The target is a bacterial protein containing a DUF4269 domain. The site is a patch of its helices and neighboring loops, approached by a 94-residue minibinder.

Target sequence: MRIEFTREIEHLGILDKLRPFDPVVIGTPPLGIDVANNDIDIACSYDDLDRFKMDSTTQFECFKNFEIRDSTAQNEESVVVQFSALNWDIELFCQSIPTGQQWGVRYFRIEKRLLAVVPKLKATVIKLRQSGLKTEPAFAIALGLSGDPYLALLDLEHEGHDELLQLVETQPKVMENRPHSDPNTKLG

Starting binder: GRRPPLRAGILLPDAQGRLRQVEADGRISDPARAFIERIAALSDDPEVADLAERATAALDRYRETGDEDAYDEAFDLLVELIRRAFDPDRRYYR

The binder's first strand lies along the target's Thr124, Ile141 and Ala142, while its third helix meets the target's Leu128 and Leu133. All structures, and all verdicts on whether binding goes up, goes down or holds, are computed rather than measured. Each mutant is compared with the baseline, the best design so far.

Q: Binder Pro13, in the first strand, rests against the target's Lys127. What does P13W do?

A: Predicted affinity falls sharply, and the model cannot place the mutant reliably. A bulky indole may not fit where the compact proline sits.

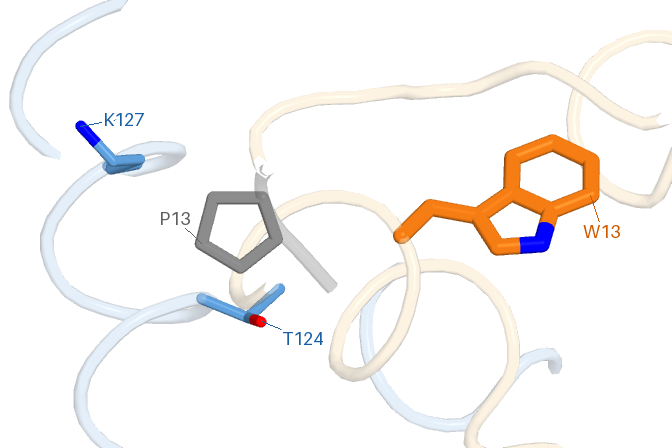
P13W overlaid on the baseline's pose near target Thr124 and Lys127, with the old side chain gray, the new one orange and target residues blue. The close-ups each come from a single predicted structure, whose polar contacts are dashed; only those that persist from model to model count as bonds in the text.

Q: Binder Arg38 grazes target Ser146, Val79 packs against target Ser131 and Leu133, and Arg91 forms a salt bridge with target Asp148. How do R38A, V79T and R91M fare together?

A: The mutant is far less likely to bind, by the model, and has no dependable pose. Removing a charge pair or making a packing residue polar could each hurt, but their effects cannot be separated.

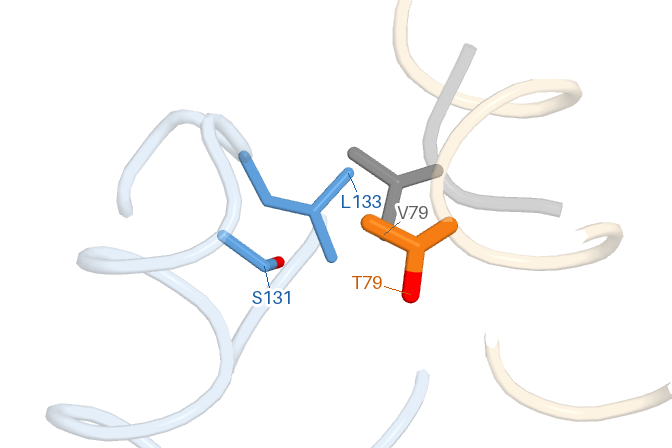
V79T beside target Ser131 and Leu133.

Q: Binder Tyr92, in the fourth helix, only brushes the target's Trp103. What about Y92W?

A: This replacement is predicted to weaken binding greatly, leaving the pose uncertain. So light a contact does little to explain the loss.

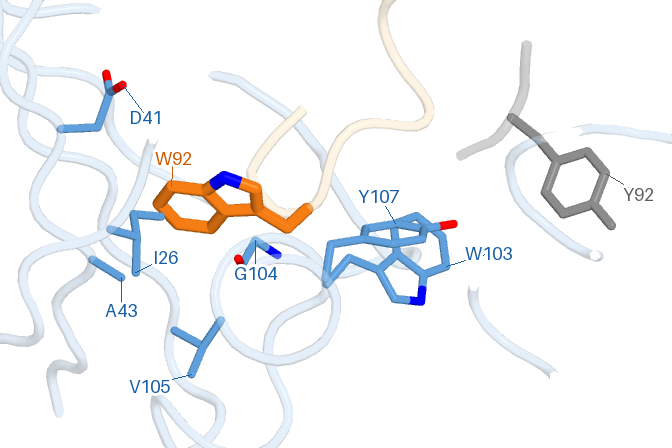
Y92W overlaid on the baseline's pose near target Trp103 and Tyr107.

Q: Binder Phe35, in the first helix, packs against the target's Ile141. What happens with F35L?

A: Predicted affinity drops steeply, and no trustworthy pose emerges. Keeping this side chain hydrophobic is apparently not enough.

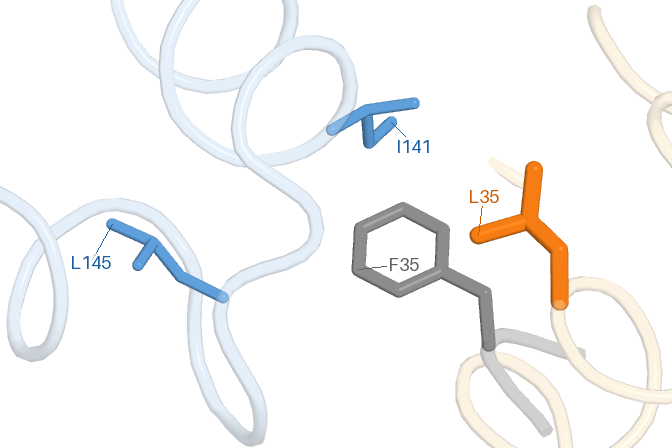
F35L beside target Ile141 and Leu145.

Q: What if the same Phe35, against target Ile141, undergoes F35R?

A: This is expected to enhance affinity greatly, and the mutant becomes the baseline. The binder shifts, with Arg35 lightly touching the target's Ile141, Gly144 and Leu145. Arginine's reach and polar tip may suit this stretch of backbone better than phenylalanine or leucine, though such faint contacts do not account for the size of the gain.

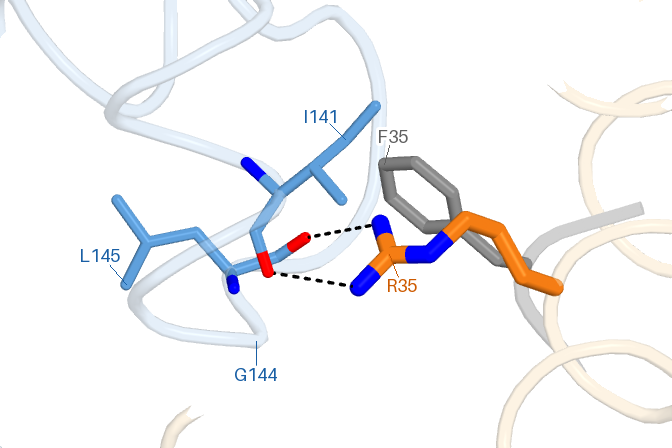
F35R beside target Ile141, Gly144 and Leu145.

Q: Binder Phe86, in a loop, now lies against the target's Asp148, Pro149 and Tyr150. How does F86Y compare?

A: Predicted affinity falls. In a shifted pose, Tyr86 keeps target Asp148 and Pro149, but both it and binder Tyr92 lose their packing against target Tyr150. The added hydroxyl may be hard to accommodate here.

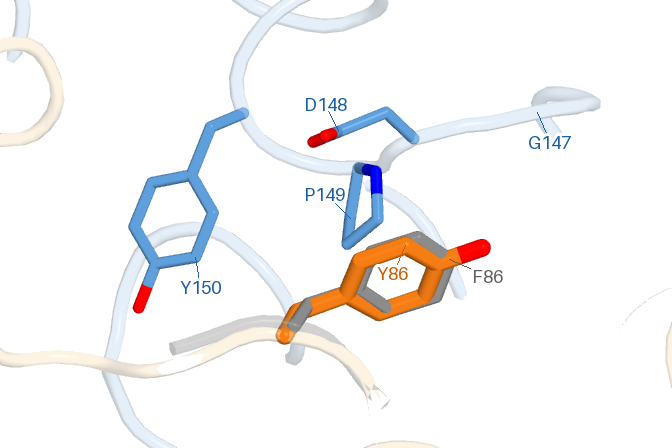
F86Y beside target Asp148, Pro149 and Tyr150.

Q: Binder Ala24 and Arg27 make no lasting target contact, while Arg35 skims target Ile141, Gly144 and Leu145. What comes of A24K, R27P and R35H?

A: The trio is expected to reduce affinity. The binder moves, and His35 hydrogen-bonds to the backbone of target Leu145 and packs against target Ser146. Lys24 and Pro27 stay off the target, while binder Pro5, Leu42 and Ile82 gain contacts. These gains do not explain the decline, which might reflect losing arginine or putting proline in the third strand.

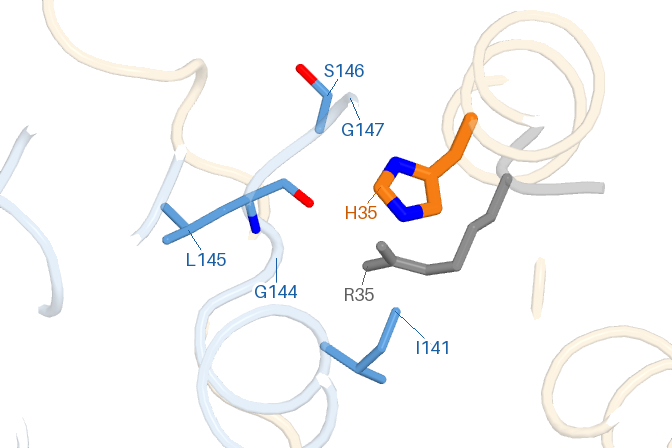
R35H beside target Ile141, Leu145 and Ser146.

Q: In this baseline, binder Tyr92 packs against the target's Trp103, Tyr107 and Tyr150. What does Y92R do?

A: The mutant is less likely to bind, by the model. The pose changes, and Arg92 merely grazes target Ser71 and Gln74. Leaving the aromatic cluster probably costs packing, although the earlier tryptophan result suggests that not just any ring will serve.

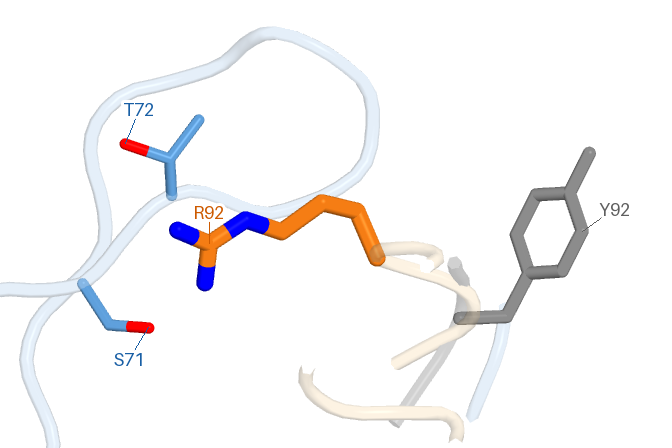
Y92R near target Ser71 and Thr72, with the old binder overlaid on the new pose.

Q: Binder Leu11 packs against target Ile141 and Ala142, and its backbone hydrogen-bonds to target Thr124 and the backbone of Ala142. What follows from L11N?

A: It is predicted to weaken binding severely, with no reliable placement. Asparagine is shorter and polar, so it probably cannot reproduce leucine's fit on this nonpolar surface.

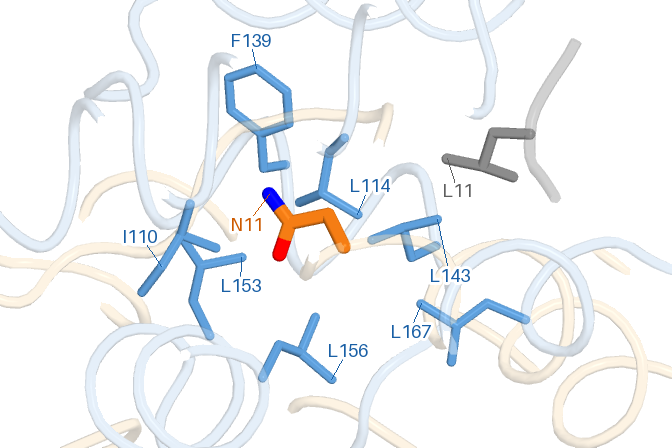
L11N overlaid on the baseline's pose near target Leu114, Phe139 and Leu143.

Q: Binder Glu23 and Pro31 have no steady target contact. Arg83, in the third helix, packs against target Gly132 and Leu133 and hydrogen-bonds to the Gly132 backbone. How do E23H, P31Y and R83E fare?

A: Predicted affinity rises, so all three join F35R in the baseline. Glu83 packs against target Leu133 and Lys134, forming both a salt bridge with Lys134 and a hydrogen bond to its backbone. Tyr31 brushes target Ile141, and His23 stays clear. As the pose adjusts, binder Pro13 takes over target Lys127 from Leu19, while Val79 gains target Gly132 and Ile82 gains target Pro137. The new charge pair is a plausible cause, but no mutant isolates it.

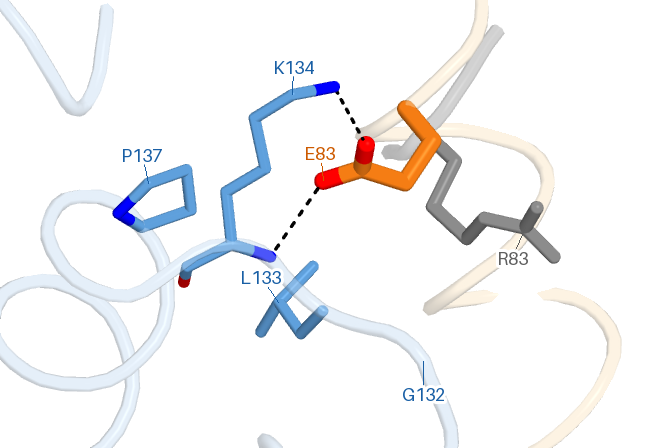
R83E beside target Gly132, Leu133, Lys134 and Pro137.

Q: Binder Leu11 holds target Thr124, Ile141 and Ala142, Val79 covers target Ser131 through Leu133, and Phe86 covers target Asp148 through Tyr150. What about L11I, V79I and F86Y together?

A: The combination is expected to reduce affinity greatly, and its pose is unresolved. Modest shape changes at three packed positions may add up, but none can be singled out here.

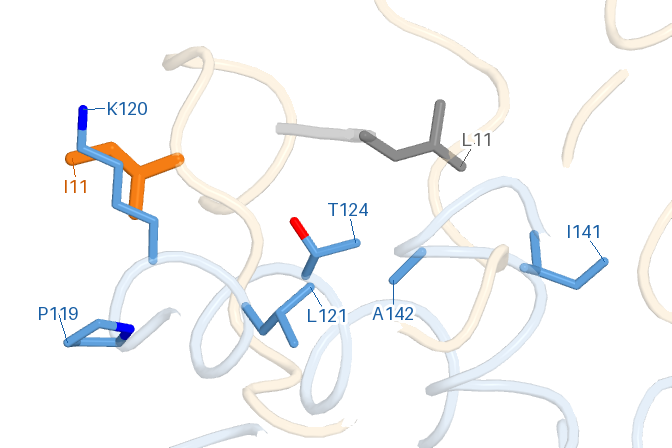
L11I overlaid on the baseline's pose near target Thr124, Ile141 and Ala142.

Q: With Phe86 against target Asp148, Pro149 and Tyr150, what does F86Y alone do to this baseline?

A: Predicted affinity plunges, and the model finds no convincing pose. This again suggests a poorly tolerated hydroxyl. It could also account for the preceding result, leaving the effects of L11I and V79I unknown.

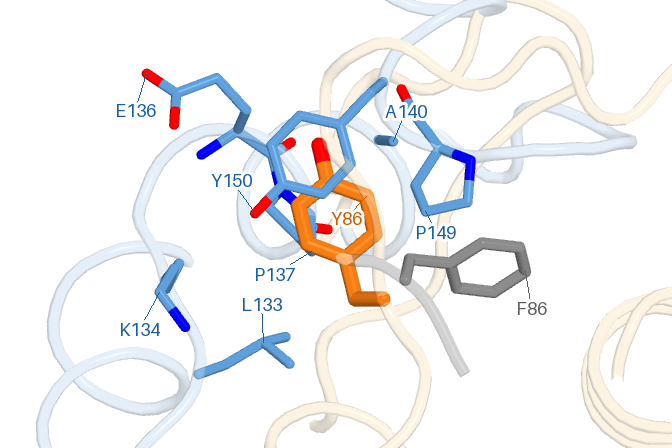
F86Y overlaid on the baseline's pose near target Pro137, Pro149 and Tyr150.

Q: In the binder's loops, Arg3 has no stable target contact, Arg7 grazes target Leu143 and Gly144, and Tyr93 leans on target Trp103. What results from R3E, R7K and Y93E?

A: By the model, this mutant is much less likely to bind, and its position is uncertain. Losing the aromatic contact with target Trp103 may matter, as may the added negative charge.

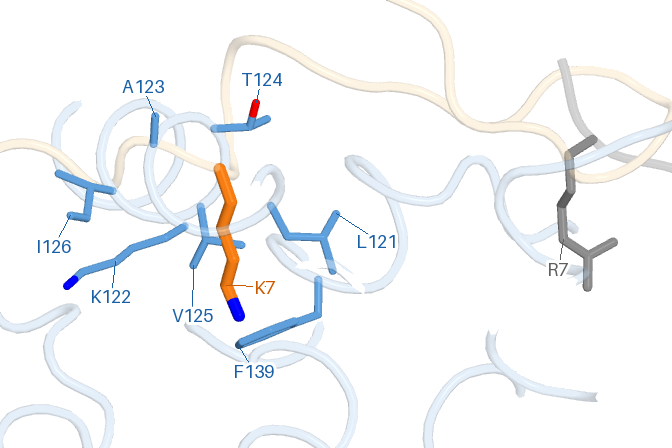
R7K overlaid on the baseline's pose near target Leu121, Thr124 and Phe139.

Q: Binder Pro5 makes no consistent contact, Leu11 holds target Thr124, Ile141 and Ala142, and Tyr92 now packs against and hydrogen-bonds to target Asp148. How do P5R, L11I and Y92R perform?

A: They are predicted to weaken binding substantially. Arg5 remains free, and Ile11 keeps the backbone hydrogen bonds but packs against target Thr124 and Ile141, losing its packing on Ala142. Arg92 gives up target Asp148 and just brushes Trp103. In the shifted pose, binder Arg35 moves its hydrogen bond from the backbone of target Ile141 to that of Leu145. Binder Leu42 loses target Gly147, while Leu19 and Tyr31 gain contacts. Y92R hurt on an earlier baseline and probably contributes, though its share is unknown.

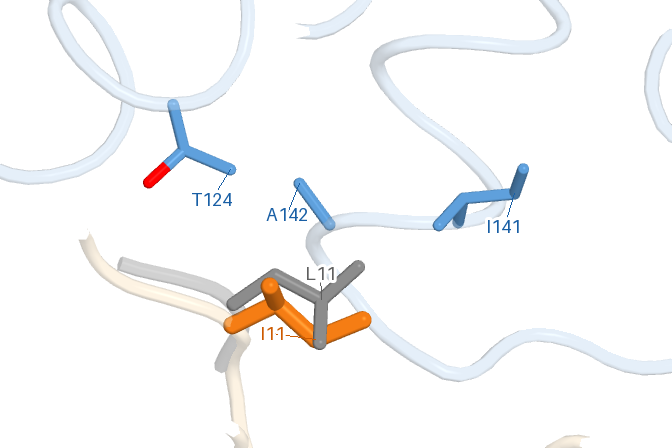
L11I beside target Thr124, Ile141 and Ala142.

Q: Binder Leu11 sits against target Ile141 and Ala142, Phe86 against target Asp148 through Tyr150, and Arg94 barely reaches target Asn75. What do L11Y, F86L and R94K do?

A: Predicted affinity falls a long way, with no credible pose. Tyrosine may crowd position 11 and leucine may underfill position 86, but neither is tested alone.

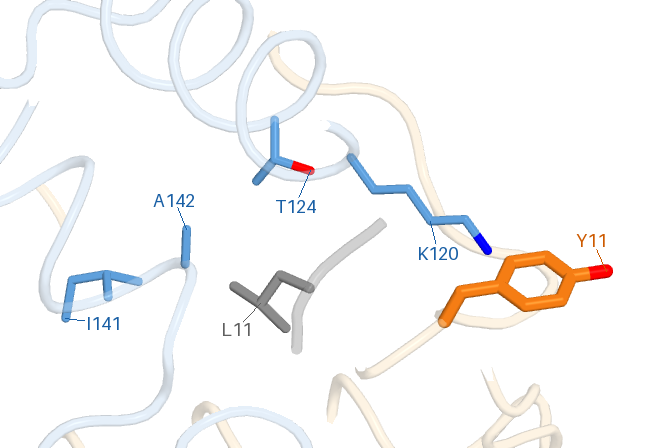
L11Y overlaid on the baseline's pose near target Thr124, Ile141 and Ala142.

The best design overall carries E23H, P31Y, F35R and R83E. It has a confidently modelled interface and is far more likely to bind than the start, by the model.

Final binder: GRRPPLRAGILLPDAQGRLRQVHADGRISDYARARIERIAALSDDPEVADLAERATAALDRYRETGDEDAYDEAFDLLVELIERAFDPDRRYYR

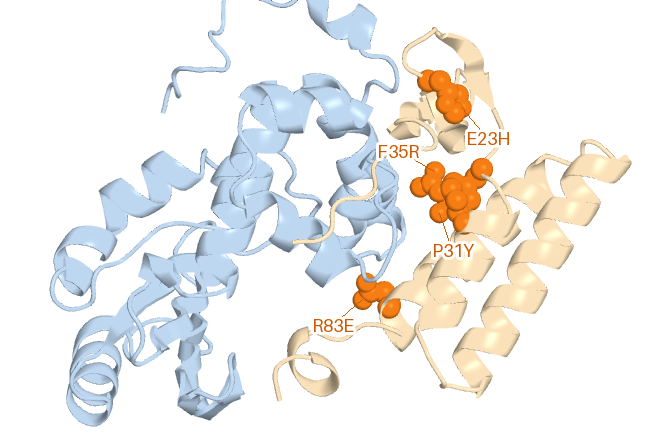
The final complex, with the target pale blue, the binder pale orange and side chains that differ from the start as orange spheres.

For this target, the predictions favor a first strand that hydrogen-bonds to target Thr124 and Ala142, with leucine at binder position 11 against target Ile141 and proline at 13 beside target Lys127. They favor arginine at binder position 35, which in the final model hydrogen-bonds to the backbone of target Ile141. Nonpolar binder residues Leu19, Phe75, Val79 and Ile82 cover the surface around target Leu128 and Leu133, and glutamate at 83 pairs with target Lys134, though none of these is tested alone. Binder Phe86, Tyr92 and Tyr93 supply rings against target Pro149, Asp148 and Trp103, respectively.

The predictions argue against asparagine at binder position 11, tryptophan at 13, leucine at 35, tyrosine at 86, and tryptophan or arginine at 92. Even a replacement that looks conservative can carry a large predicted cost at this site.